Interface edits in a minibinder against an AIG2-like protein

The target was the gamma-glutamylcyclotransferase AIG2-like domain-containing protein from Eubacteriales.

Target sequence: MKNKQLYIAYGSNINLEQMAYRCPHSKVVGTSEIKDYELEFRGVATIVPNKGARVPVLIWELDERDLPTLNKYEGYPSFYRQEKMTFEMDGKTYEGMAYLMNRGTISPPSQQYYNTILQGYRENGLDEKYLQTALENSQQLEYYVNDEFDEDFDEDYDLDDDMQMKF

Starting binder: MDRYTLEELYSMIEDVPEEEAEKIIELFKEASEEDQEKLMNILAAYIHGDLDYYNSELKKLIEKYKRKREN

Modelled complex:
């Protein structure tokens, strides 16, 4: 009870089936949005400051037994850091913890990873336009980098799939 | 803005088989800062269970540095 904290999920941990496996002692307590941030894919998801933007989120009451497992899954503190952030639910302001990526460059997610998040959005009634926008932004930049590099050395094979934007 | 360190890399490869981890360590040592970031994202996919993405992207990065050594 007194060792539970609110965890703000914006990526694959919105997926209820996945979180049941990763954090079996934790539970959903609501949905919200993080203001002045936007969702960004760097292979896997992060959020970055962007005035006027917002990110839909799922709020977990995280059991203390699950925190070490979740930290390992997130590569904390090397890959993701923890940040305290505020959000509103039912007209009240709360504080929760989110994982934000320390470093990285914009690149598209795998189809499996994206679909995991998309299922979570649908399960929890989150607005899918935010997820689609993050995907579209990531595909434009990844096309430039991937084409330049692969065509210089491996002219034949990854171009058609990347050029056709499977997502 | 600081580059990832070897210690940070080690934290991300704990569950990777030893022979493969050795190749990842050597790749990390040769890689540019940008490609070190790419490698860490690939390892995050491994931890998340996205093995197809991990295998595909790691292969591309390994081949990049194999060609670089061959000139």
């Amino acid at each position: 009870m007194k060792n539970k904290q609110l965890y703000i999920a914006y990526g694959s941990n919105i997926n209820l089936e996945q979180m049941a496996y990763r954090c079996p002692h934790s539970k959903v307590v609501g949905t919200s949005e993080i203001k002045d941030y936007e969702l960004e894919f760097r292979g896997v998801a992060t959020i970055v400051p962007n005035k006027g933007a917002r990110v839909p989120v799922l709020i977990w009451e995280l059991d203390e037994r699950d925190l070490p497992t979740l930290n390992k899954y997130e590569g904390y503190p090397s890959f993701y850091r923890q940040e305290k952030m505020t959000f509103e639910m039912d007209g009240k302001t709360y504080e929760g913890m989110a994982y934000l990526m320390n470093r990285g460059t914009i690149s598209p997610p795998s189809q499996q990873y994206y679909n995991t998040i998309l299922q979570g959005y649908r399960e929890n009634g989150l607005d899918e336009k935010y997820l689609q926008t993050a995907l579209e932004n990531s595909q434009q930049l990844e096309y430039y980098v991937n084409d330049e590099f692969d065509e210089d050395f491996d002219e034949d094979y990854d171009l058609d799939d990347d050029m056709q934007m499977k997502f | 803005m600081d580059r990832y360190t070897l210690e940070e890399l080690y934290s991300m490869i704990e569950d990777v088989p030893e022979e493969e981890a050795e190749k990842i360590i050597e790749l990390f040592k040769e890689a540019s800062e940008e490609d070190q970031e790419k490698l860490m994202n690939i390892l995050a996919a491994y931890i998340h269970g996205d093995l197809d993405y991990y295998n595909s992207e790691l292969k591309k990065l390994i081949e990049k540095y194999k060609r670089k050594r061959e000139n």

Every structure and binding effect described here was computed, not measured.

1. The first mutant carried E34R in binder helix 3, where the glutamate had no lasting contact with the target. Once this edit was made, the predicted interaction was strengthened. The binder shifted, and its Arg34 formed a salt bridge with target Asp150, so a positive charge probably suited this acidic stretch better than a negative one. This mutant became the template, meaning the best design so far and the basis for further edits.

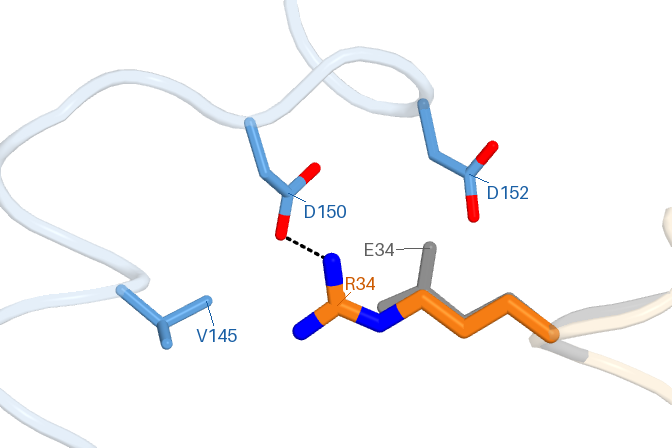
E34R near target Val145, Asp150 and Asp152, with the old binder overlaid on the new pose (old side chain gray, new one orange, target residues blue). Only one of the repeated predictions is pictured each time, with dashes for its possible hydrogen bonds; the discussion ignores those that don't recur across predictions.

2. S11K replaced a serine in binder helix 1 that hydrogen-bonded to target Ser78. Modeling suggested that the binder lost affinity. Its Lys11 only grazed target Tyr76 and Ser78, although its His48 gained contact with target Val44. The long lysine apparently could not replace the serine's short-range hydrogen bond, and the template kept Ser11.

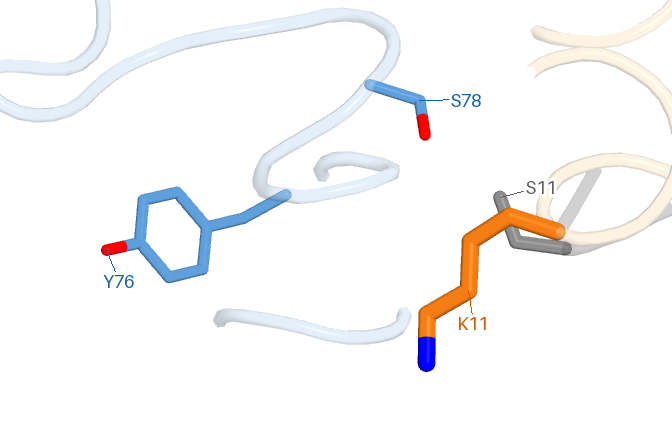
S11K beside target Tyr76 and Ser78.

3. H48R changed a histidine in binder helix 3 that hydrogen-bonded to the backbone of target Tyr73. For predicted binding, the edit was inconsequential. In a shifted pose, the arginine lay against target Tyr73 and formed a salt bridge with neighboring Glu74. One polar interaction seemed to have been traded for another of similar worth, so the template stood.

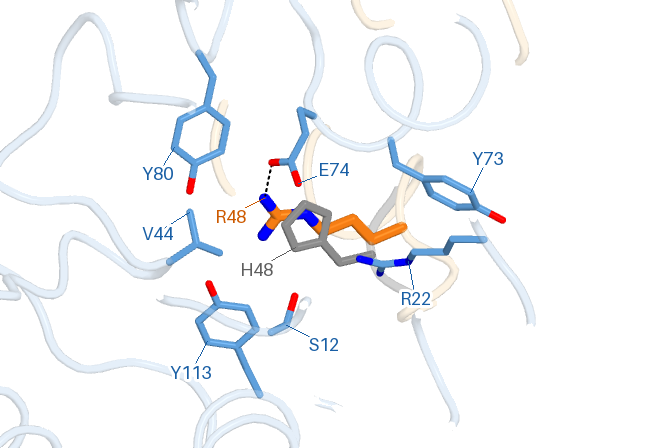
H48R among target residues including Val44, Tyr73 and Glu74.

4. E37D shortened an acidic side chain in binder helix 3 that rested on target Arg103 and Gly104. The edit made computed binding little different. The aspartate formed a salt bridge with target Arg103, and as the pose moved, binder His48 reached target Val44. However, binder Asn41 lost its hydrogen bond to the backbone of target Arg42, which may have offset those gains. The template was unchanged.

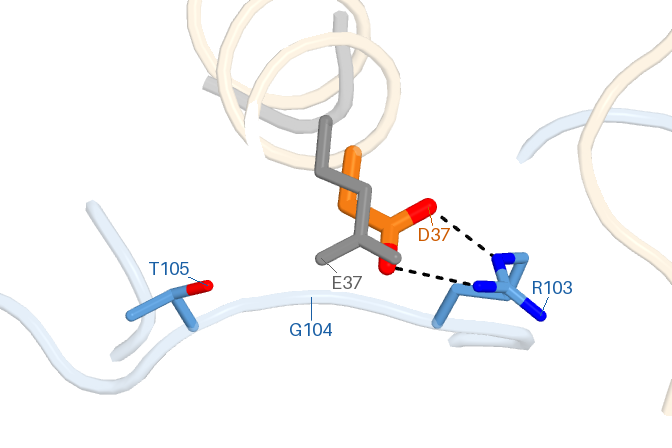
E37D next to target Arg103, Gly104 and Thr105.

5. R67Y altered a position in binder helix 4 that had no steady partner on the target. This mutant was predicted to bind about as tightly as the template. The tyrosine found no partner either, which probably explained why swapping a charge for a ring mattered so little. The edit was not kept.

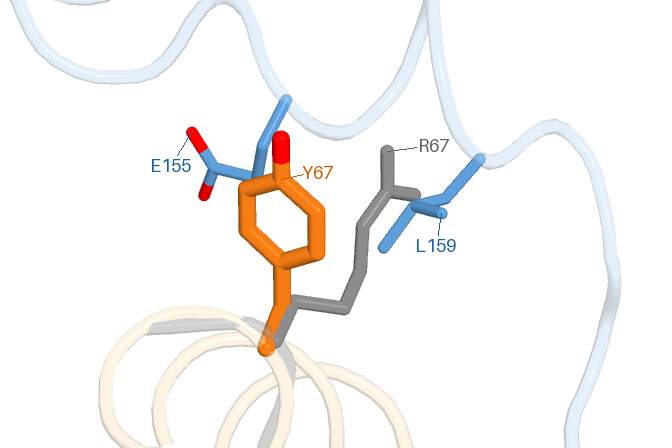
R67Y with target Glu155 and Leu159, the old binder overlaid on the new pose.

6. N41V removed an asparagine in binder helix 3 that hydrogen-bonded to the backbone of target Arg42 and touched target Phe79. With the edit in place, the modeled interaction was strengthened. The binder resettled with Val41 against target Gly43 and Phe79. A compact nonpolar group is cheaper to bury beside an aromatic ring than an amide, and that may have outweighed the lost hydrogen bond. This mutant became the template.

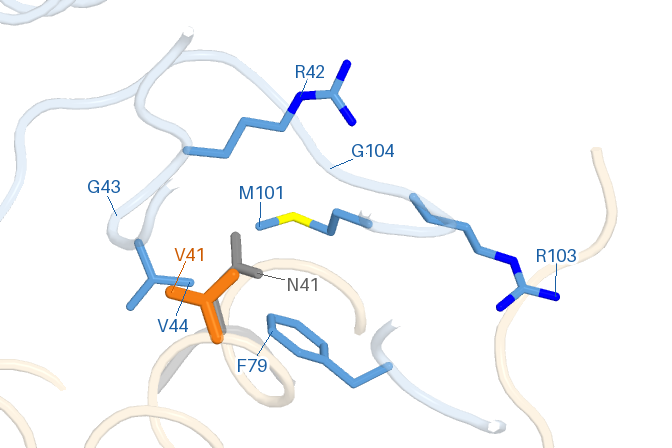
N41V among target residues including Arg42, Gly43 and Phe79.

7. Y4M and Y53Q were made together. Binder Tyr4, in the N-terminal loop, had leaned on target Arg103, and binder Tyr53, in helix 4, on target Ser110. Modeling suggested a large loss of affinity. The glutamine still met target Ser110, but the methionine hardly reached Arg103. The pose changed, pulling binder Val41 off target Gly43 and Phe79 and breaking the salt bridge from binder Glu14 to target Lys72, while new contacts formed with target Val44 and Arg103. Either tyrosine might have helped seat the binder, but their effects could not be separated. The template kept both.

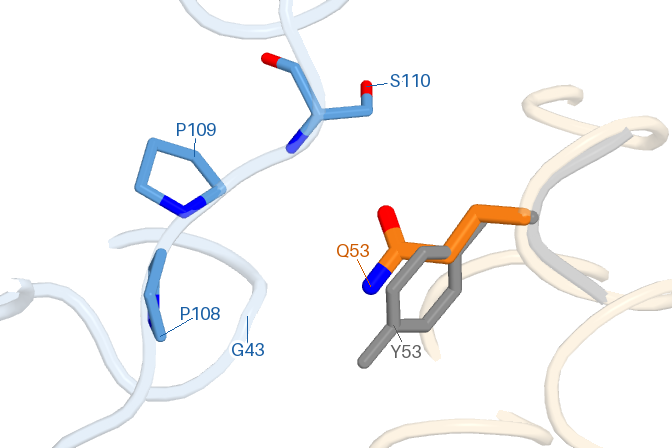
Y53Q near target Pro108, Pro109 and Ser110, the old binder overlaid on the new pose.

8. V41F enlarged the binder valine that sat against target Gly43 and Phe79. For predicted binding, this was very harmful. The ring contacted target Phe79, Met101 and Gly104, but the binder moved, and its His48 lost the hydrogen bond to target Tyr73 while picking up target Tyr113. Since valine had also outperformed asparagine, the site seemed to prefer a side chain that was both nonpolar and small. Val41 stayed in the template.

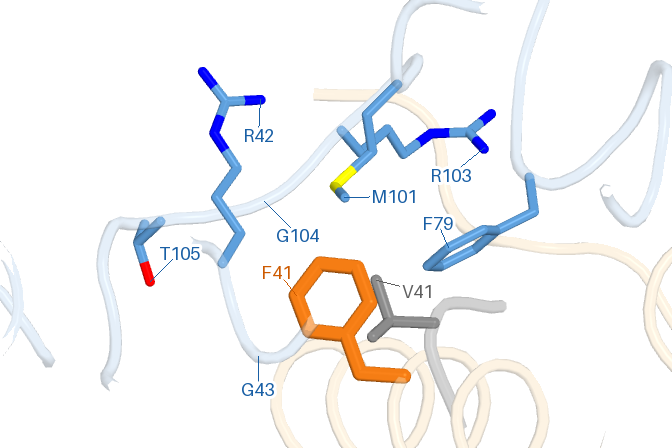
V41F surrounded by target residues including Gly43, Phe79, Met101 and Gly104.

9. K38R swapped one basic residue for another in binder helix 3, where the lysine had no persistent target contact. It left modeled binding essentially the same. The arginine only brushed target Glu151, presumably too lightly to matter when the charge was unchanged. The template retained Lys38.

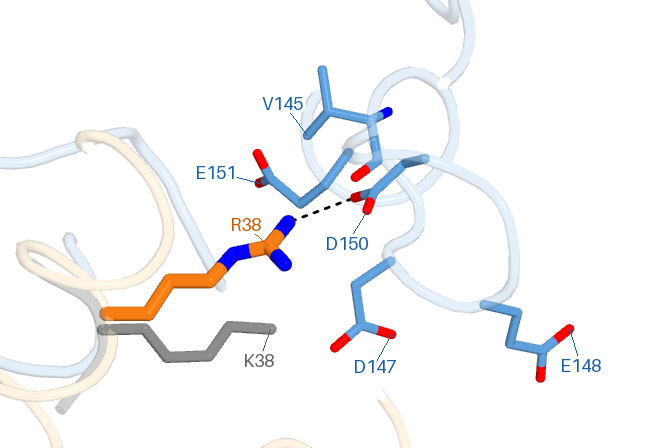
K38R with target residues including Asp147, Asp150 and Glu151.

10. The next mutant combined E37D and H48R. Binder Glu37 had rested on target Arg103 and Gly104, while binder His48 had made backbone-mediated hydrogen bonds with target Arg22 and Tyr73. This mutant was predicted to bind more tightly than the template. In its new pose, binder Asp37 formed a salt bridge with target Arg103, as did binder Glu33, and binder Arg48 paired with target Glu74. Each edit had been neutral alone, but that was before N41V, so the gain could have reflected the pairing, the valine background or both. Both edits were carried forward.

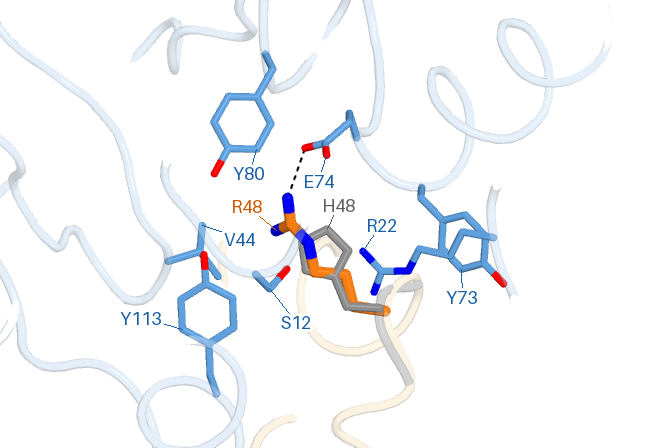
H48R, made alongside E37D, near target Arg22, Tyr73 and Glu74.

11. R34K was paired with K68L. In this template, binder Arg34 only skimmed target Phe149, and binder Lys68, in helix 4, had a salt bridge to target Glu155. Once both edits were made, the predicted interaction was roughly preserved. Neither new residue held a target contact, suggesting that these links to the target's acidic tail were worth little in this pose. Neither edit was adopted.

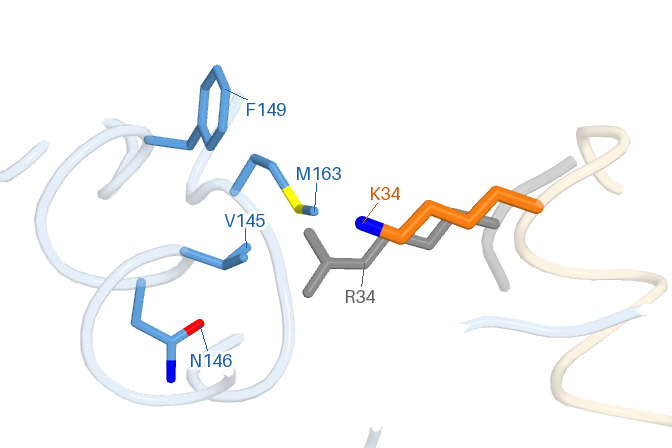
R34K with target Val145, Asn146, Phe149 and Met163.

12. E33R reversed the charge of a residue in binder helix 3 that lay against target Arg103 in a salt bridge. Modeling suggested that affinity fell sharply. The new arginine had no stable partner, the pose shifted, and binder Met12 lost contact with target Gly75. The likely cause was that attraction to target Arg103 had turned into repulsion. The template kept Glu33.

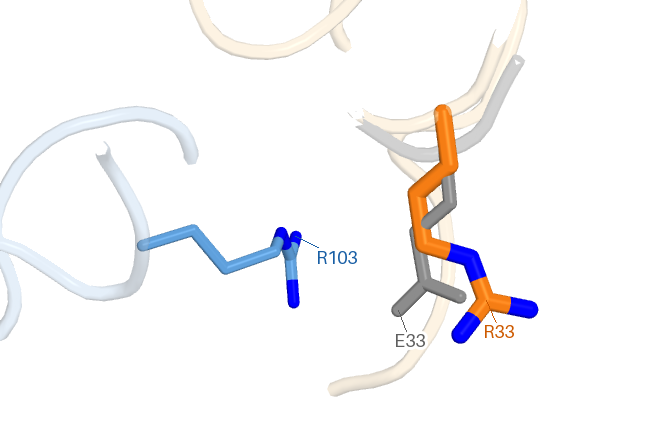
E33R and target Arg103.

13. E8N and R48K came together. Binder Glu8, in helix 1, had touched target Ser78, and binder Arg48 had paired with target Glu74. For computed binding, the combination was beneficial. The asparagine added a hydrogen bond to target Ser78, while the lysine kept the salt bridge and also lay along target Val44 and Tyr73. The pose shifted, and binder Asp2 lost a backbone hydrogen bond to target Arg103. Either the new hydrogen bond or the added packing could have driven the gain, as neither edit was tested alone. This mutant became the template.

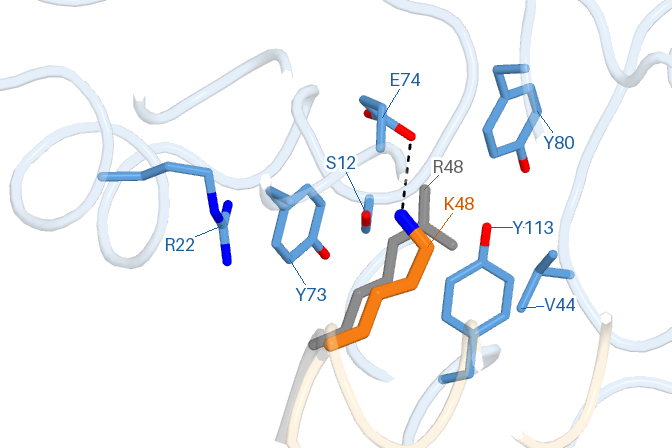
R48K among target residues including Val44, Tyr73 and Glu74.

14. Y65E put an acid in binder helix 4, replacing a tyrosine that did not consistently touch the target. The edit made no appreciable difference to predicted binding. The glutamate was equally unengaged, as expected for a position outside the interface, and the template stood.

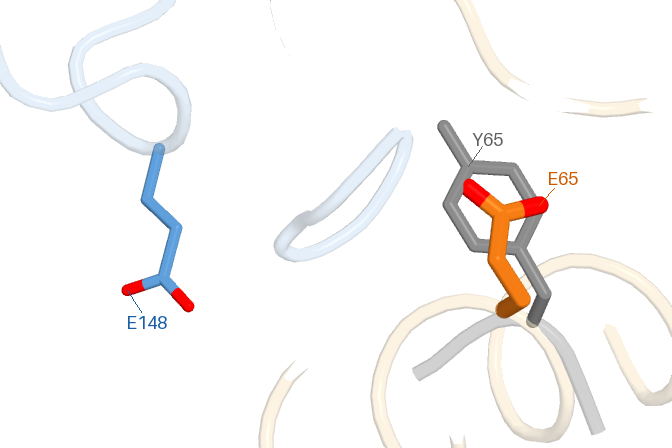
Y65E shown with target Glu148.

15. M40V replaced a methionine in binder helix 3 that pressed on target Phe79. This mutant was predicted to bind far less tightly than the template. The valine still touched that ring, now joined by binder Leu43 and Ile47, but the pose had changed. Binder Met1 lost its contact with target Asn102 and its backbone hydrogen bond to target Arg103, and binder Asn8 no longer hydrogen-bonded to target Ser78. The shorter, branched side chain may have reached the ring only at the expense of the fit elsewhere. The template kept Met40.

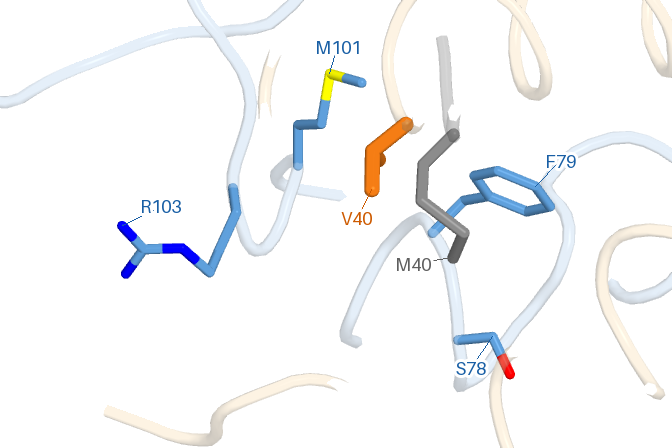
M40V near target Ser78, Phe79, Met101 and Arg103.

16. M1E was combined with R34K. Binder Met1 had lain against target Asn102 and Arg103, with a backbone hydrogen bond to the latter. Binder Arg34 had hydrogen-bonded to the target backbone at Val145 and Asn146 and also touched Asp147. After both edits, the modeled interaction remained comparable to the template's. The lysine had no lasting contact, but the glutamate kept the backbone bond to target Arg103, and binder Asp2 regained its own. Those bonds need no particular side chain and may have cushioned the losses. The template was unchanged.

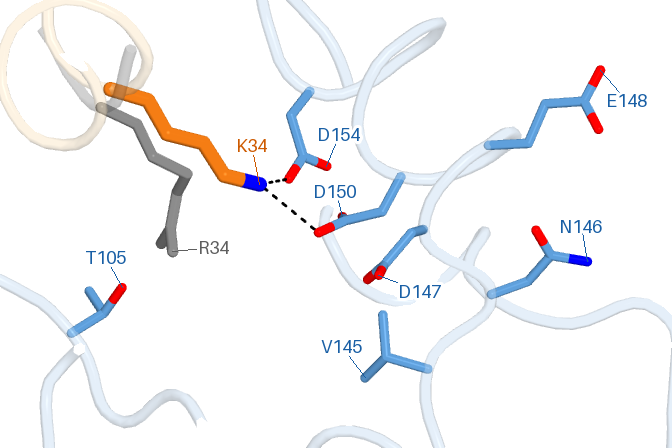
R34K, made alongside M1E, near target Val145, Asn146 and Asp147.

17. D37Y replaced the binder aspartate that formed a salt bridge with target Arg103. Modeling suggested a steep drop in affinity. The tyrosine spread over target Arg103, Gly104 and Thr105 but offered no negative charge. In the altered pose, binder Glu14 lost its salt bridge to target Lys72, and binder Lys48 came close to the like-charged target Arg22. New backbone hydrogen bonds to target Arg103 apparently could not compensate for the poorer charge pairing. The edit was dropped.

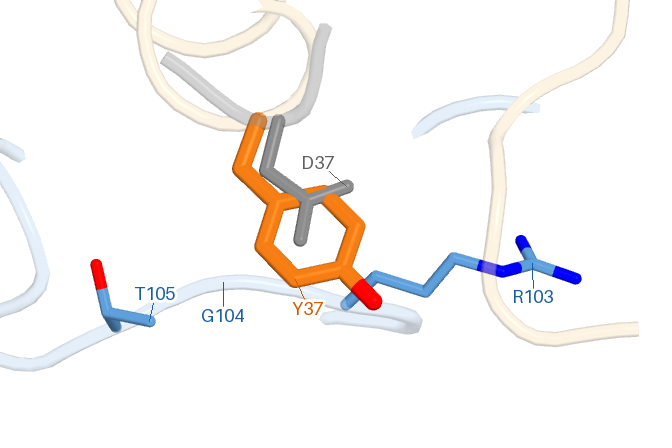
D37Y beside target Arg103, Gly104 and Thr105.

The best design overall was mutant 13, which differed from the start by E8N, E34R, E37D, N41V and H48K. It was predicted to bind far better than the starting binder, and its interface was modeled with confidence.

Final binder: MDRYTLENLYSMIEDVPEEEAEKIIELFKEASERDQDKLMVILAAYIKGDLDYYNSELKKLIEKYKRKREN

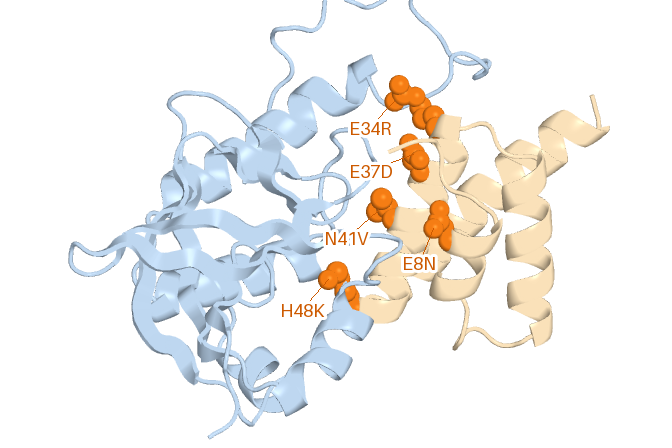
The final complex, with the target pale blue, the binder pale orange and the side chains that differ from the start as orange spheres.

The predictions favored an interface built around binder helix 3. They preferred acids at binder positions 33 and 37 facing target Arg103, with a long, flexible methionine at 40 and a small nonpolar valine at 41 against target Phe79. The best design also placed a lysine at 48 by target Tyr73 and Glu74, and short hydrogen-bonding residues at 8 and 11 by target Ser78, though the edits at 8 and 48 helped only in paired mutants. At binder position 34, arginine was preferred to glutamate near the acidic tail, and lysine was tolerated in paired edits. The changes to avoid for predicted binding were a positive charge at 33, aromatic rings at 37 or 41, valine at 40, lysine at 11, and removing the tyrosines at 4 and 53 together.